# Side-chain chemistry at a nanobody interface with a DUF6711 protein

The site posed a problem of mixed chemistry. On the target, a DUF6711 family protein from Enterocloster, acidic and basic side chains shared a helical surface with aliphatic ones, flanked by largely polar loops. A nanobody had to cover the nonpolar patch while accommodating the charges around it. All structures and binding outcomes here were computed, and none was measured in an experiment.

Target sequence: MQKDYRGYLVMFGSHQLPNSFLTRYASIPDQRIEKKAWRDNTEALQRVTSPNYKTTLNLEIRPLTQREKDLWNSIKADGILDETQRKYSVTYWNLDTCVYGTGEFYVPDTEYAVSHIYDNETGDMQYEAFTLEMIQY

Starting nanobody: QVQLQESGGGLVQAGGSLRLSCAASGSVFSDDIMGWYRQAPGKQREFVAISYLTHPLYAGSVKGRFTISRDNAKNTVYLQMNSLEPEDTAVYYCNVHRDLRDYWGQGTQVTVSA

Predicted complex (target, then binder):
Amino acid sequence: MQKDYRGYLVMFGSHQLPNSFLTRYASIPDQRIEKKAWRDNTEALQRVTSPNYKTTLNLEIRPLTQREKDLWNSIKADGILDETQRKYSVTYWNLDTCVYGTGEFYVPDTEYAVSHIYDNETGDMQYEAFTLEMIQY
Amino acid sequence: QVQLQESGGGLVQAGGSLRLSCAASGSVFSDDIMGWYRQAPGKQREFVAISYLTHPLYAGSVKGRFTISRDNAKNTVYLQMNSLEPEDTAVYYCNVHRDLRDYWGQGTQVTVSA
Repeated sequence: MQKDYRGYLVMFGSHQLPNSFLTRYASIPDQRIEKKAWRDNTEALQRVTSPNYKTTLNLEIRPLTQREKDLWNSIKADGILDETQRKYSVTYWNLDTCVYGTGEFYVPDTEYAVSHIYDNETGDMQYEAFTLEMIQY
Repeated sequence: QVQLQESGGGLVQAGGSLRLSCAASGSVFSDDIMGWYRQAPGKQREFVAISYLTHPLYAGSVKGRFTISRDNAKNTVYLQMNSLEPEDTAVYYCNVHRDLRDYWGQGTQVTVSA
């Protein structure tokens, strides 16, 4: 398998997420979704799985400065496909196949927290680290 | 260290245009977070536009009217402001963010009269 890495792990819409924001990038790519499973009369495992493989992405984002938070908000907004469903267009580096995948992902509501206020007049803040579990539709 | 100098501000009537320039002392890189922010009297400083890896990103209130561009060979970032409204009146600041540090210019006043 030939590597095709282009210098980013995640892209929302057409904008790359800076790798320097990530303290962790993890995935369960191309999951074989089990519809049902049981043990038959001989104790053998039987499974029915979906032919439609789905990916989960787990991102840990380090603390961000105000400029970095502005960039994050803007990159994420560029990927939006459906605001009500929190559906985003995401391109990601598949850690199993070593090629890029693209899909529509549920990006859950994120809790943001402020660790520090640099300047009350400007409103500049430092944001605490946060995580995202993004689930392919 | 990066020193930034803005220019191009001034007084313009509503519907008019201005082009702001920001010259950087030294090299700017495509992975610098470069942008424009603005602050009106009595308000917090707000995001206007960012250029990262040559991709432009905009605040919703200026999208379609403002255009950010970079000339890395000249170490300069620009903000073309069209269809200006009185609500765009503010001091506009150039920013370069690199290695967790902010570098700001002194600002240039933009005033849009009705």

Residues were numbered sequentially along each chain, with no antibody numbering scheme. In the starting model, the binder's CDR1 and CDR2 covered target L71, and CDR2 extended to the target loop carrying H15, Q16 and P18. CDR3 and part of the framework surrounded target R67. Each design was built from and compared with the best so far, called the working design.

## D102->Y

D102->Y was predicted to be strongly deleterious. In CDR3, aspartate had rested against target R67 and formed a salt bridge with it, despite lying near the acidic target D124. No reliable bound structure emerged with tyrosine, which probably cost the charge pairing while adding bulk.

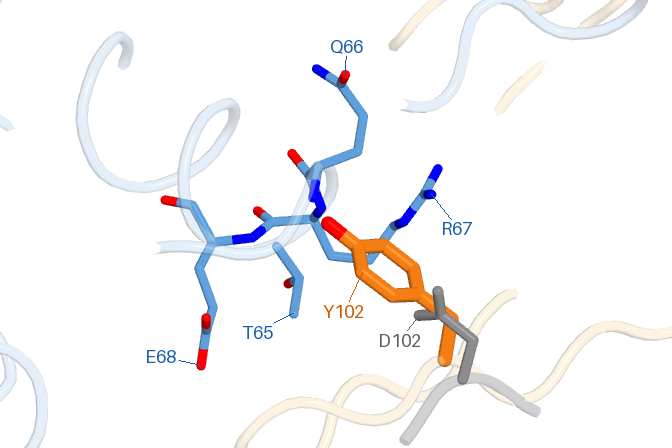
D102->Y overlaid on the earlier pose near target R67, with the old side chain gray, the new one orange and target residues blue. These views use one predicted model apiece and draw its polar contacts as dashes; only those that persist from model to model count as bonds in the text.

## D102->E

Predicted affinity fell sharply with D102->E. Glutamate kept the negative charge, yet the model could not place this binder with confidence. The salt bridge to target R67 apparently depended on reach as well as charge, and an extra methylene may have misplaced the carboxylate.

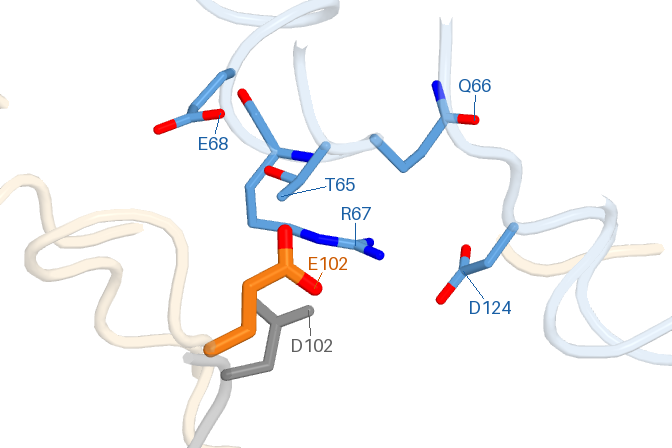
D102->E overlaid on the earlier pose, with target R67 and D124.

## L53->I

L53->I brought a large drop in predicted affinity. The CDR2 leucine had lain against target Q16, and its isomer yielded no dependable complex. Branching next to the backbone may have disturbed the loop, but the original contact alone did not explain so large an effect.

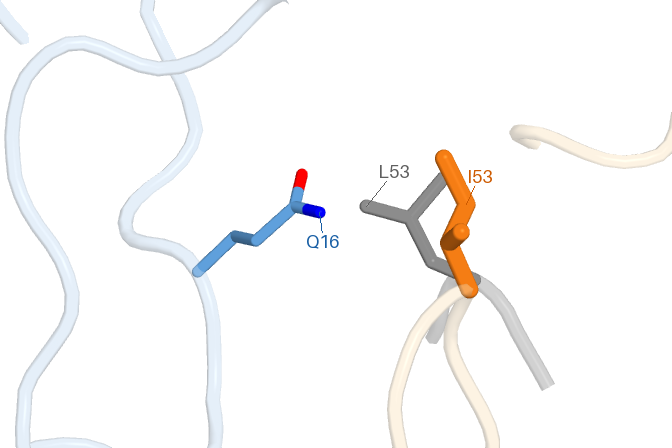
L53->I overlaid on the earlier pose beside target Q16.

## H55->I + H97->W

Together, H55->I + H97->W were predicted to be highly deleterious. Binder H55 in CDR2 had touched target H15, while H97 in CDR3 had hydrogen-bonded to target T65 and fitted against T65, R67 and E68. The new binding arrangement was uncertain. Both mutations put more hydrophobic groups against polar surroundings, and their effects could not be separated.

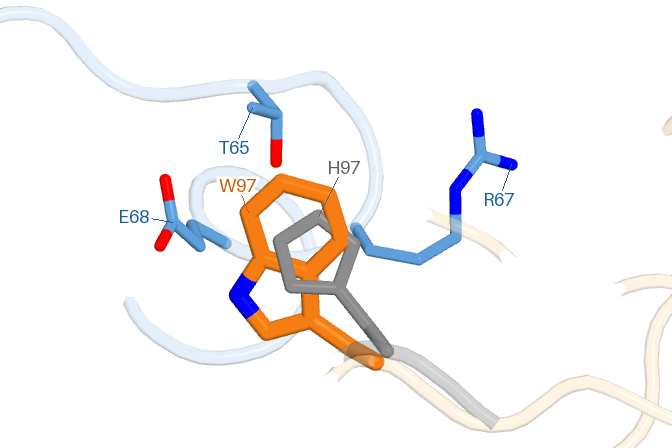
H97->W overlaid on the earlier pose, with target T65, R67 and E68.

## Y52->F

With Y52->F, predicted affinity fell steeply, and the modelled complex became unreliable. The CDR2 tyrosine had covered target P18 and L71, nonpolar partners that should also suit phenylalanine. The missing hydroxyl had shown no hydrogen bond to the target, so the contacts left this result unexplained.

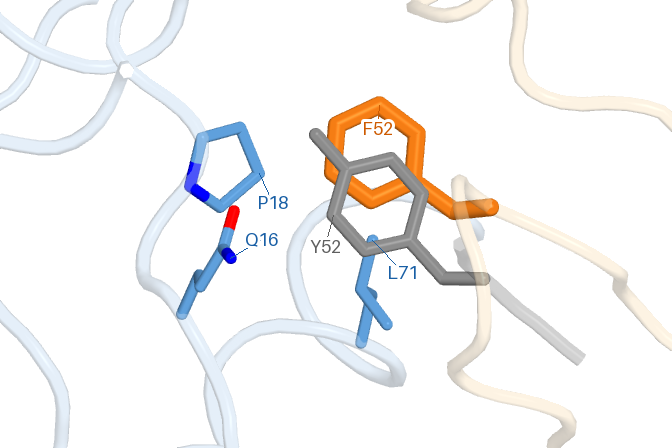
Y52->F with target Q16, P18 and L71.

## H97->L

H97->L was predicted to be very deleterious, and it gave no trustworthy bound structure. Leucine could not reproduce histidine's hydrogen bond to target T65, and it offered only hydrocarbon to the charged R67 and E68. This suggested a need for a compact polar group here. The starting nanobody remained the working design.

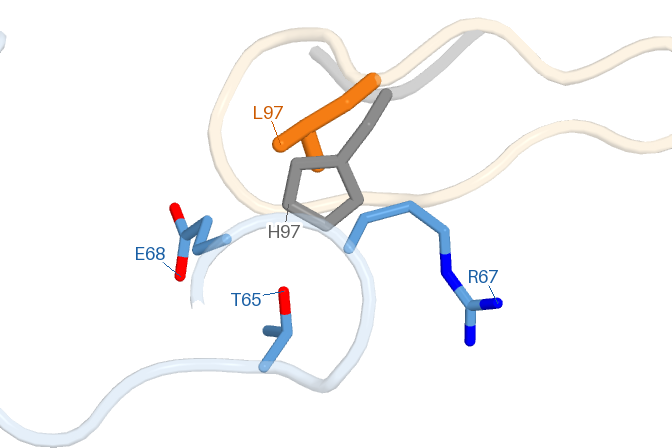
H97->L overlaid on the earlier pose, with target T65, R67 and E68.

## H55->Q

Predicted affinity rose with H55->Q. Glutamine lay against target H15, just as histidine had, so the contacts offered no clear reason for the gain. A flexible, neutral amide may have fitted this polar loop more easily than a ring. This became the working design.

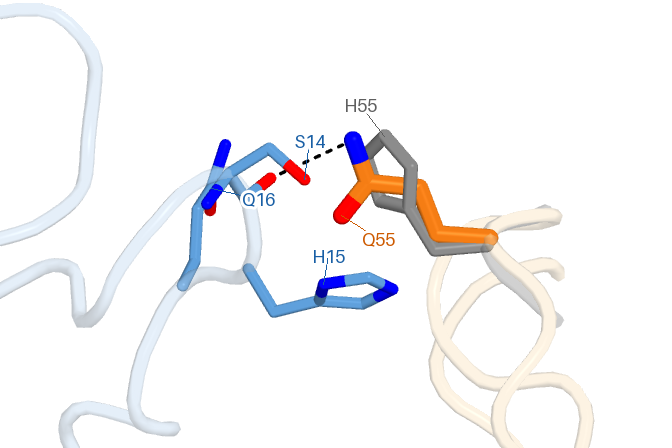
H55->Q with target S14, H15 and Q16.

## Y52->N

Y52->N was predicted to be severely deleterious. The short amide replaced a ring that had spanned target P18 and L71, and no convincing complex resulted. Lost nonpolar coverage was a plausible cause, but since phenylalanine had also fared badly, the position seemed to need both tyrosine's ring and its hydroxyl.

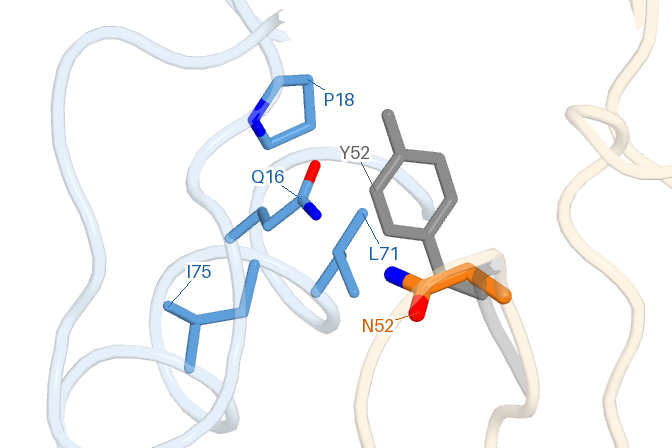
Y52->N overlaid on the earlier pose, with target Q16, P18, L71 and I75.

## H97->L with Q55 present

On the new working design, H97->L again caused a large fall in predicted affinity. The binder's placement was once more uncertain. Q55 evidently did not compensate for removing the histidine that bonded to target T65 and sat against R67 and E68.

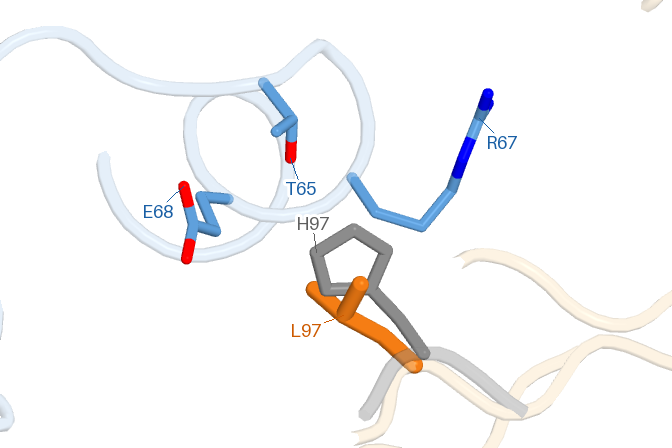
H97->L overlaid on the working design's pose, with target T65, R67 and E68.

## L57->I

L57->I was predicted to be deleterious. In the working design, this CDR2 leucine reached target H15, S74 and I75, whereas isoleucine reached only H15 and S74. The lost contact did not establish the cause, since a side chain branched at its first carbon might also have fitted poorly in the binder's loop.

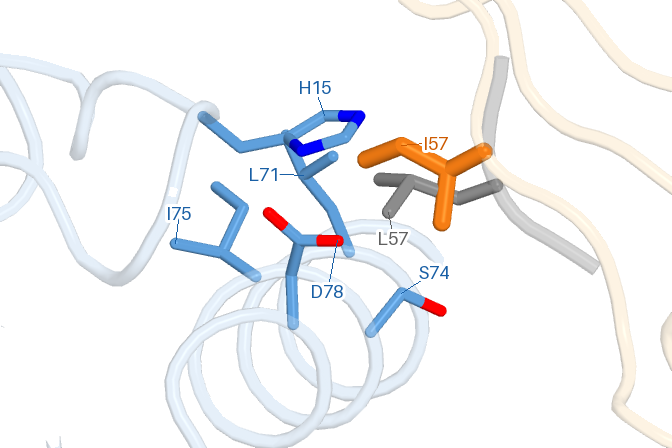
L57->I with target H15, S74, I75 and neighboring residues.

## D102->R

Predicted affinity dropped heavily with D102->R, and no credible bound structure was found. Arginine might have paired with target D124, but it replaced the salt bridge to target R67 with a likely repulsion. All three replacements pointed to a need for a short acidic side chain.

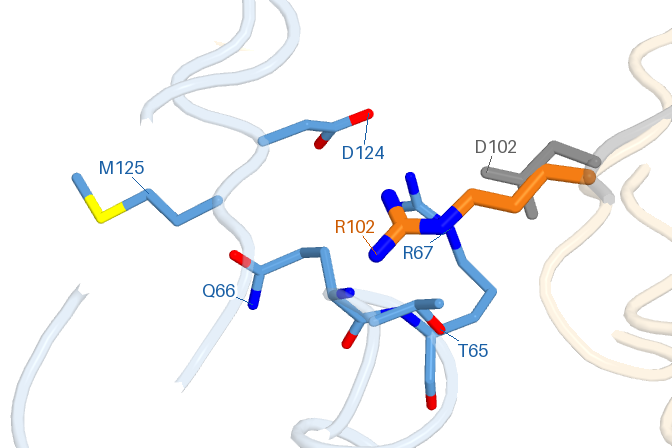
D102->R overlaid on the earlier pose, with target R67, D124 and neighboring residues.

## L53->M + P56->A

The CDR2 pair L53->M + P56->A was predicted to be beneficial. Methionine gave up leucine's contact with target Q16 and found no consistent partner, while alanine kept proline's backbone hydrogen bond to target H15. Binder Q55 now lay against Q16 and hydrogen-bonded to its backbone. Removing the proline ring or changing the shape at position 53 may have let the loop settle differently, but neither mutation could be credited alone. Both joined the working design.

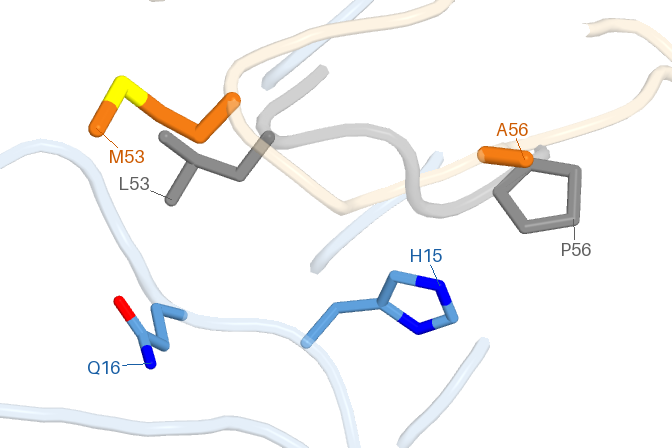
L53->M + P56->A with target H15 and Q16.

## L57->A

L57->A raised predicted affinity. Of leucine's target partners, H15, S74 and I75, alanine retained only S74. Binder Y52 gained contact with target Q16, but Q55 no longer packed against that residue. Binder Y37 also stopped packing against target D70, and A56 lost its backbone hydrogen bond to H15.

These losses did not account for an improvement. One reading, consistent with the isoleucine result, was that a small unbranched residue eased crowding and that touching I75 mattered little. A57 was carried forward.

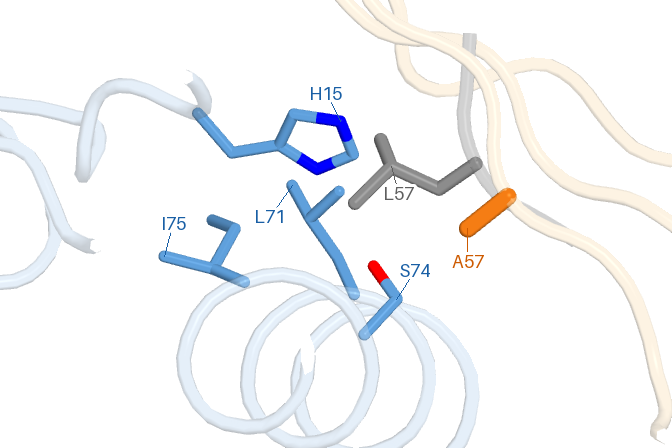
L57->A with target H15, L71, S74 and I75.

## N95->A

N95->A was predicted to be strongly deleterious. The CDR3 asparagine had rested against target R67, and with alanine the binding arrangement could not be determined reliably. The truncation may have left a gap beside the arginine or removed polar support for CDR3.

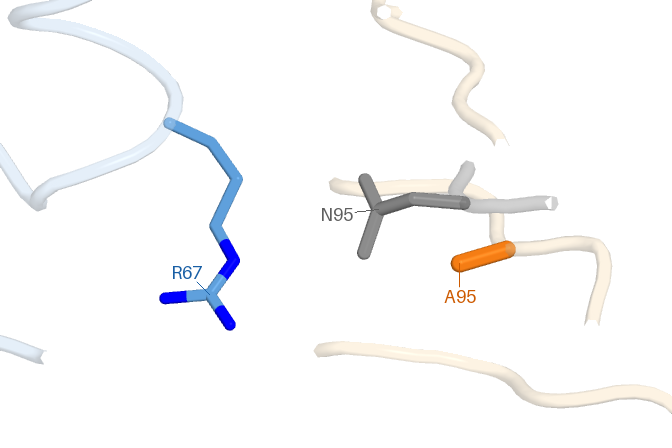
N95->A beside target R67.

## I33->D

A large fall in predicted affinity followed I33->D. The CDR1 isoleucine had covered target E68 and L71, whereas aspartate formed a salt bridge with target R67. Binder Y37 and F47 gained contact with target D70, and I50 with R67. In the framework, R45 moved away from the like-charged R67 but lost its salt bridge to target D124, and Q44 lost its hydrogen bond to the target E121 backbone. The new ion pair apparently could not offset these losses and the removal of nonpolar cover from L71.

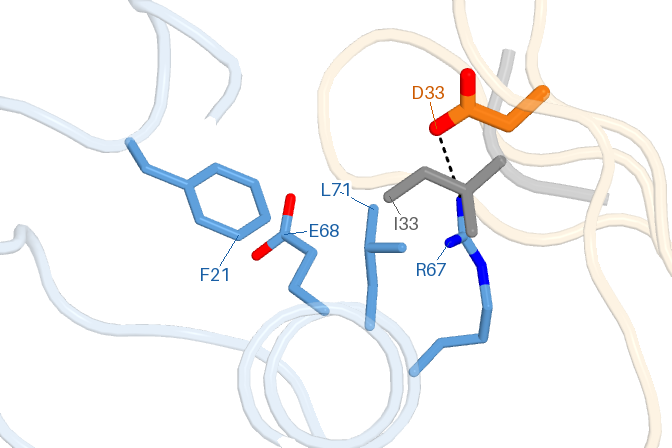
I33->D with target F21, R67, E68 and L71.

## I50->G

I50->G lowered predicted affinity. The CDR2 isoleucine had fitted against target D70 and L71, but glycine made no lasting contact with the target. Removing the side chain probably left the helix less well covered, and may also have loosened the binder's backbone.

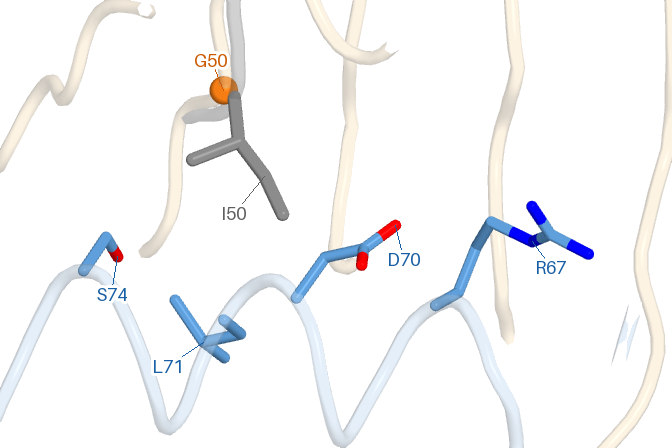
I50->G with target R67, D70, L71 and S74.

## Q55->I + A57->L

Q55->I + A57->L was predicted to be highly deleterious, and the binder shifted on the target. I55 touched target H15, L71 and S74 but lacked glutamine's hydrogen bond to the Q16 backbone. L57 met target D70 and L71, where alanine had met S74.

Binder Y52 picked up a hydrogen bond to the Q16 backbone and a contact with target I75, and F47 reached target R67. However, I33 left target E68, and the hydrogen bonds from Y37 to target D70 and from Q44 to the target E121 backbone disappeared. The added hydrophobic bulk may have drawn the binder out of a better polar fit, though neither mutation's share was isolated.

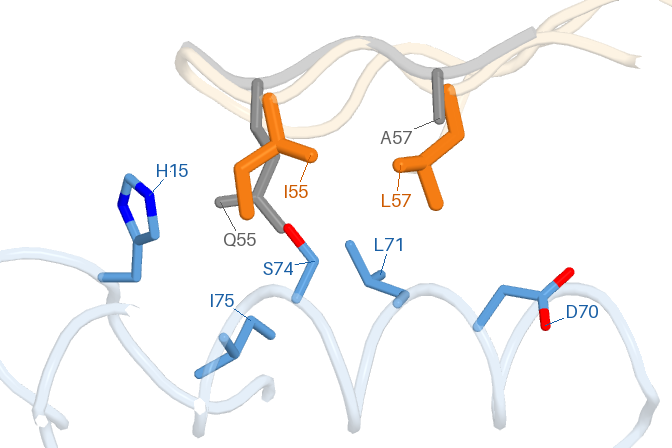
Q55->I + A57->L with the old binder overlaid on the new pose, beside target H15, D70, L71, S74 and I75.

## The resulting design

The best design carried L53->M + H55->Q + P56->A + L57->A, all in CDR2. Its interface was modelled with confidence, and its predicted affinity was far above that of the starting nanobody.

Final nanobody: QVQLQESGGGLVQAGGSLRLSCAASGSVFSDDIMGWYRQAPGKQREFVAISYMTQAAYAGSVKGRFTISRDNAKNTVYLQMNSLEPEDTAVYYCNVHRDLRDYWGQGTQVTVSA

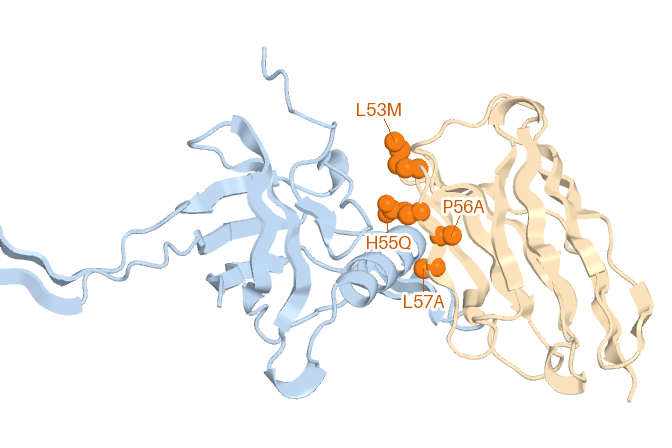
The final complex, with the target pale blue, the binder pale orange and the side chains that differ from the start as orange spheres.

## What the predictions favored

Around target T65, R67 and E68, the predictions favored compact polar binder residues: aspartate at 102 for the salt bridge, histidine at 97 for the hydrogen bond, and asparagine at 95. Over target L71 they favored nonpolar cover from binder I33 and I50, together with Y52, hydroxyl included. Binder Y37, Q44 and R45 added polar links to target D70, the N120 and E121 backbone, and D124 respectively. These framework residues were never mutated, nor were L100 on target T65 and W104 on R67.

Toward target H15, Q16 and S74, the preferred CDR2 had a flexible amide at 55 and a small side chain at 57, with M53 and A56 supported only as a pair. The predictions argued against isoleucine at 53 or 57, added hydrophobic bulk at 55 and 57 together, and hydrophobic replacements at 97. They also disfavored lengthening or reversing the charge at 102, truncating 50 or 95, and trading nonpolar cover at 33 for a salt bridge.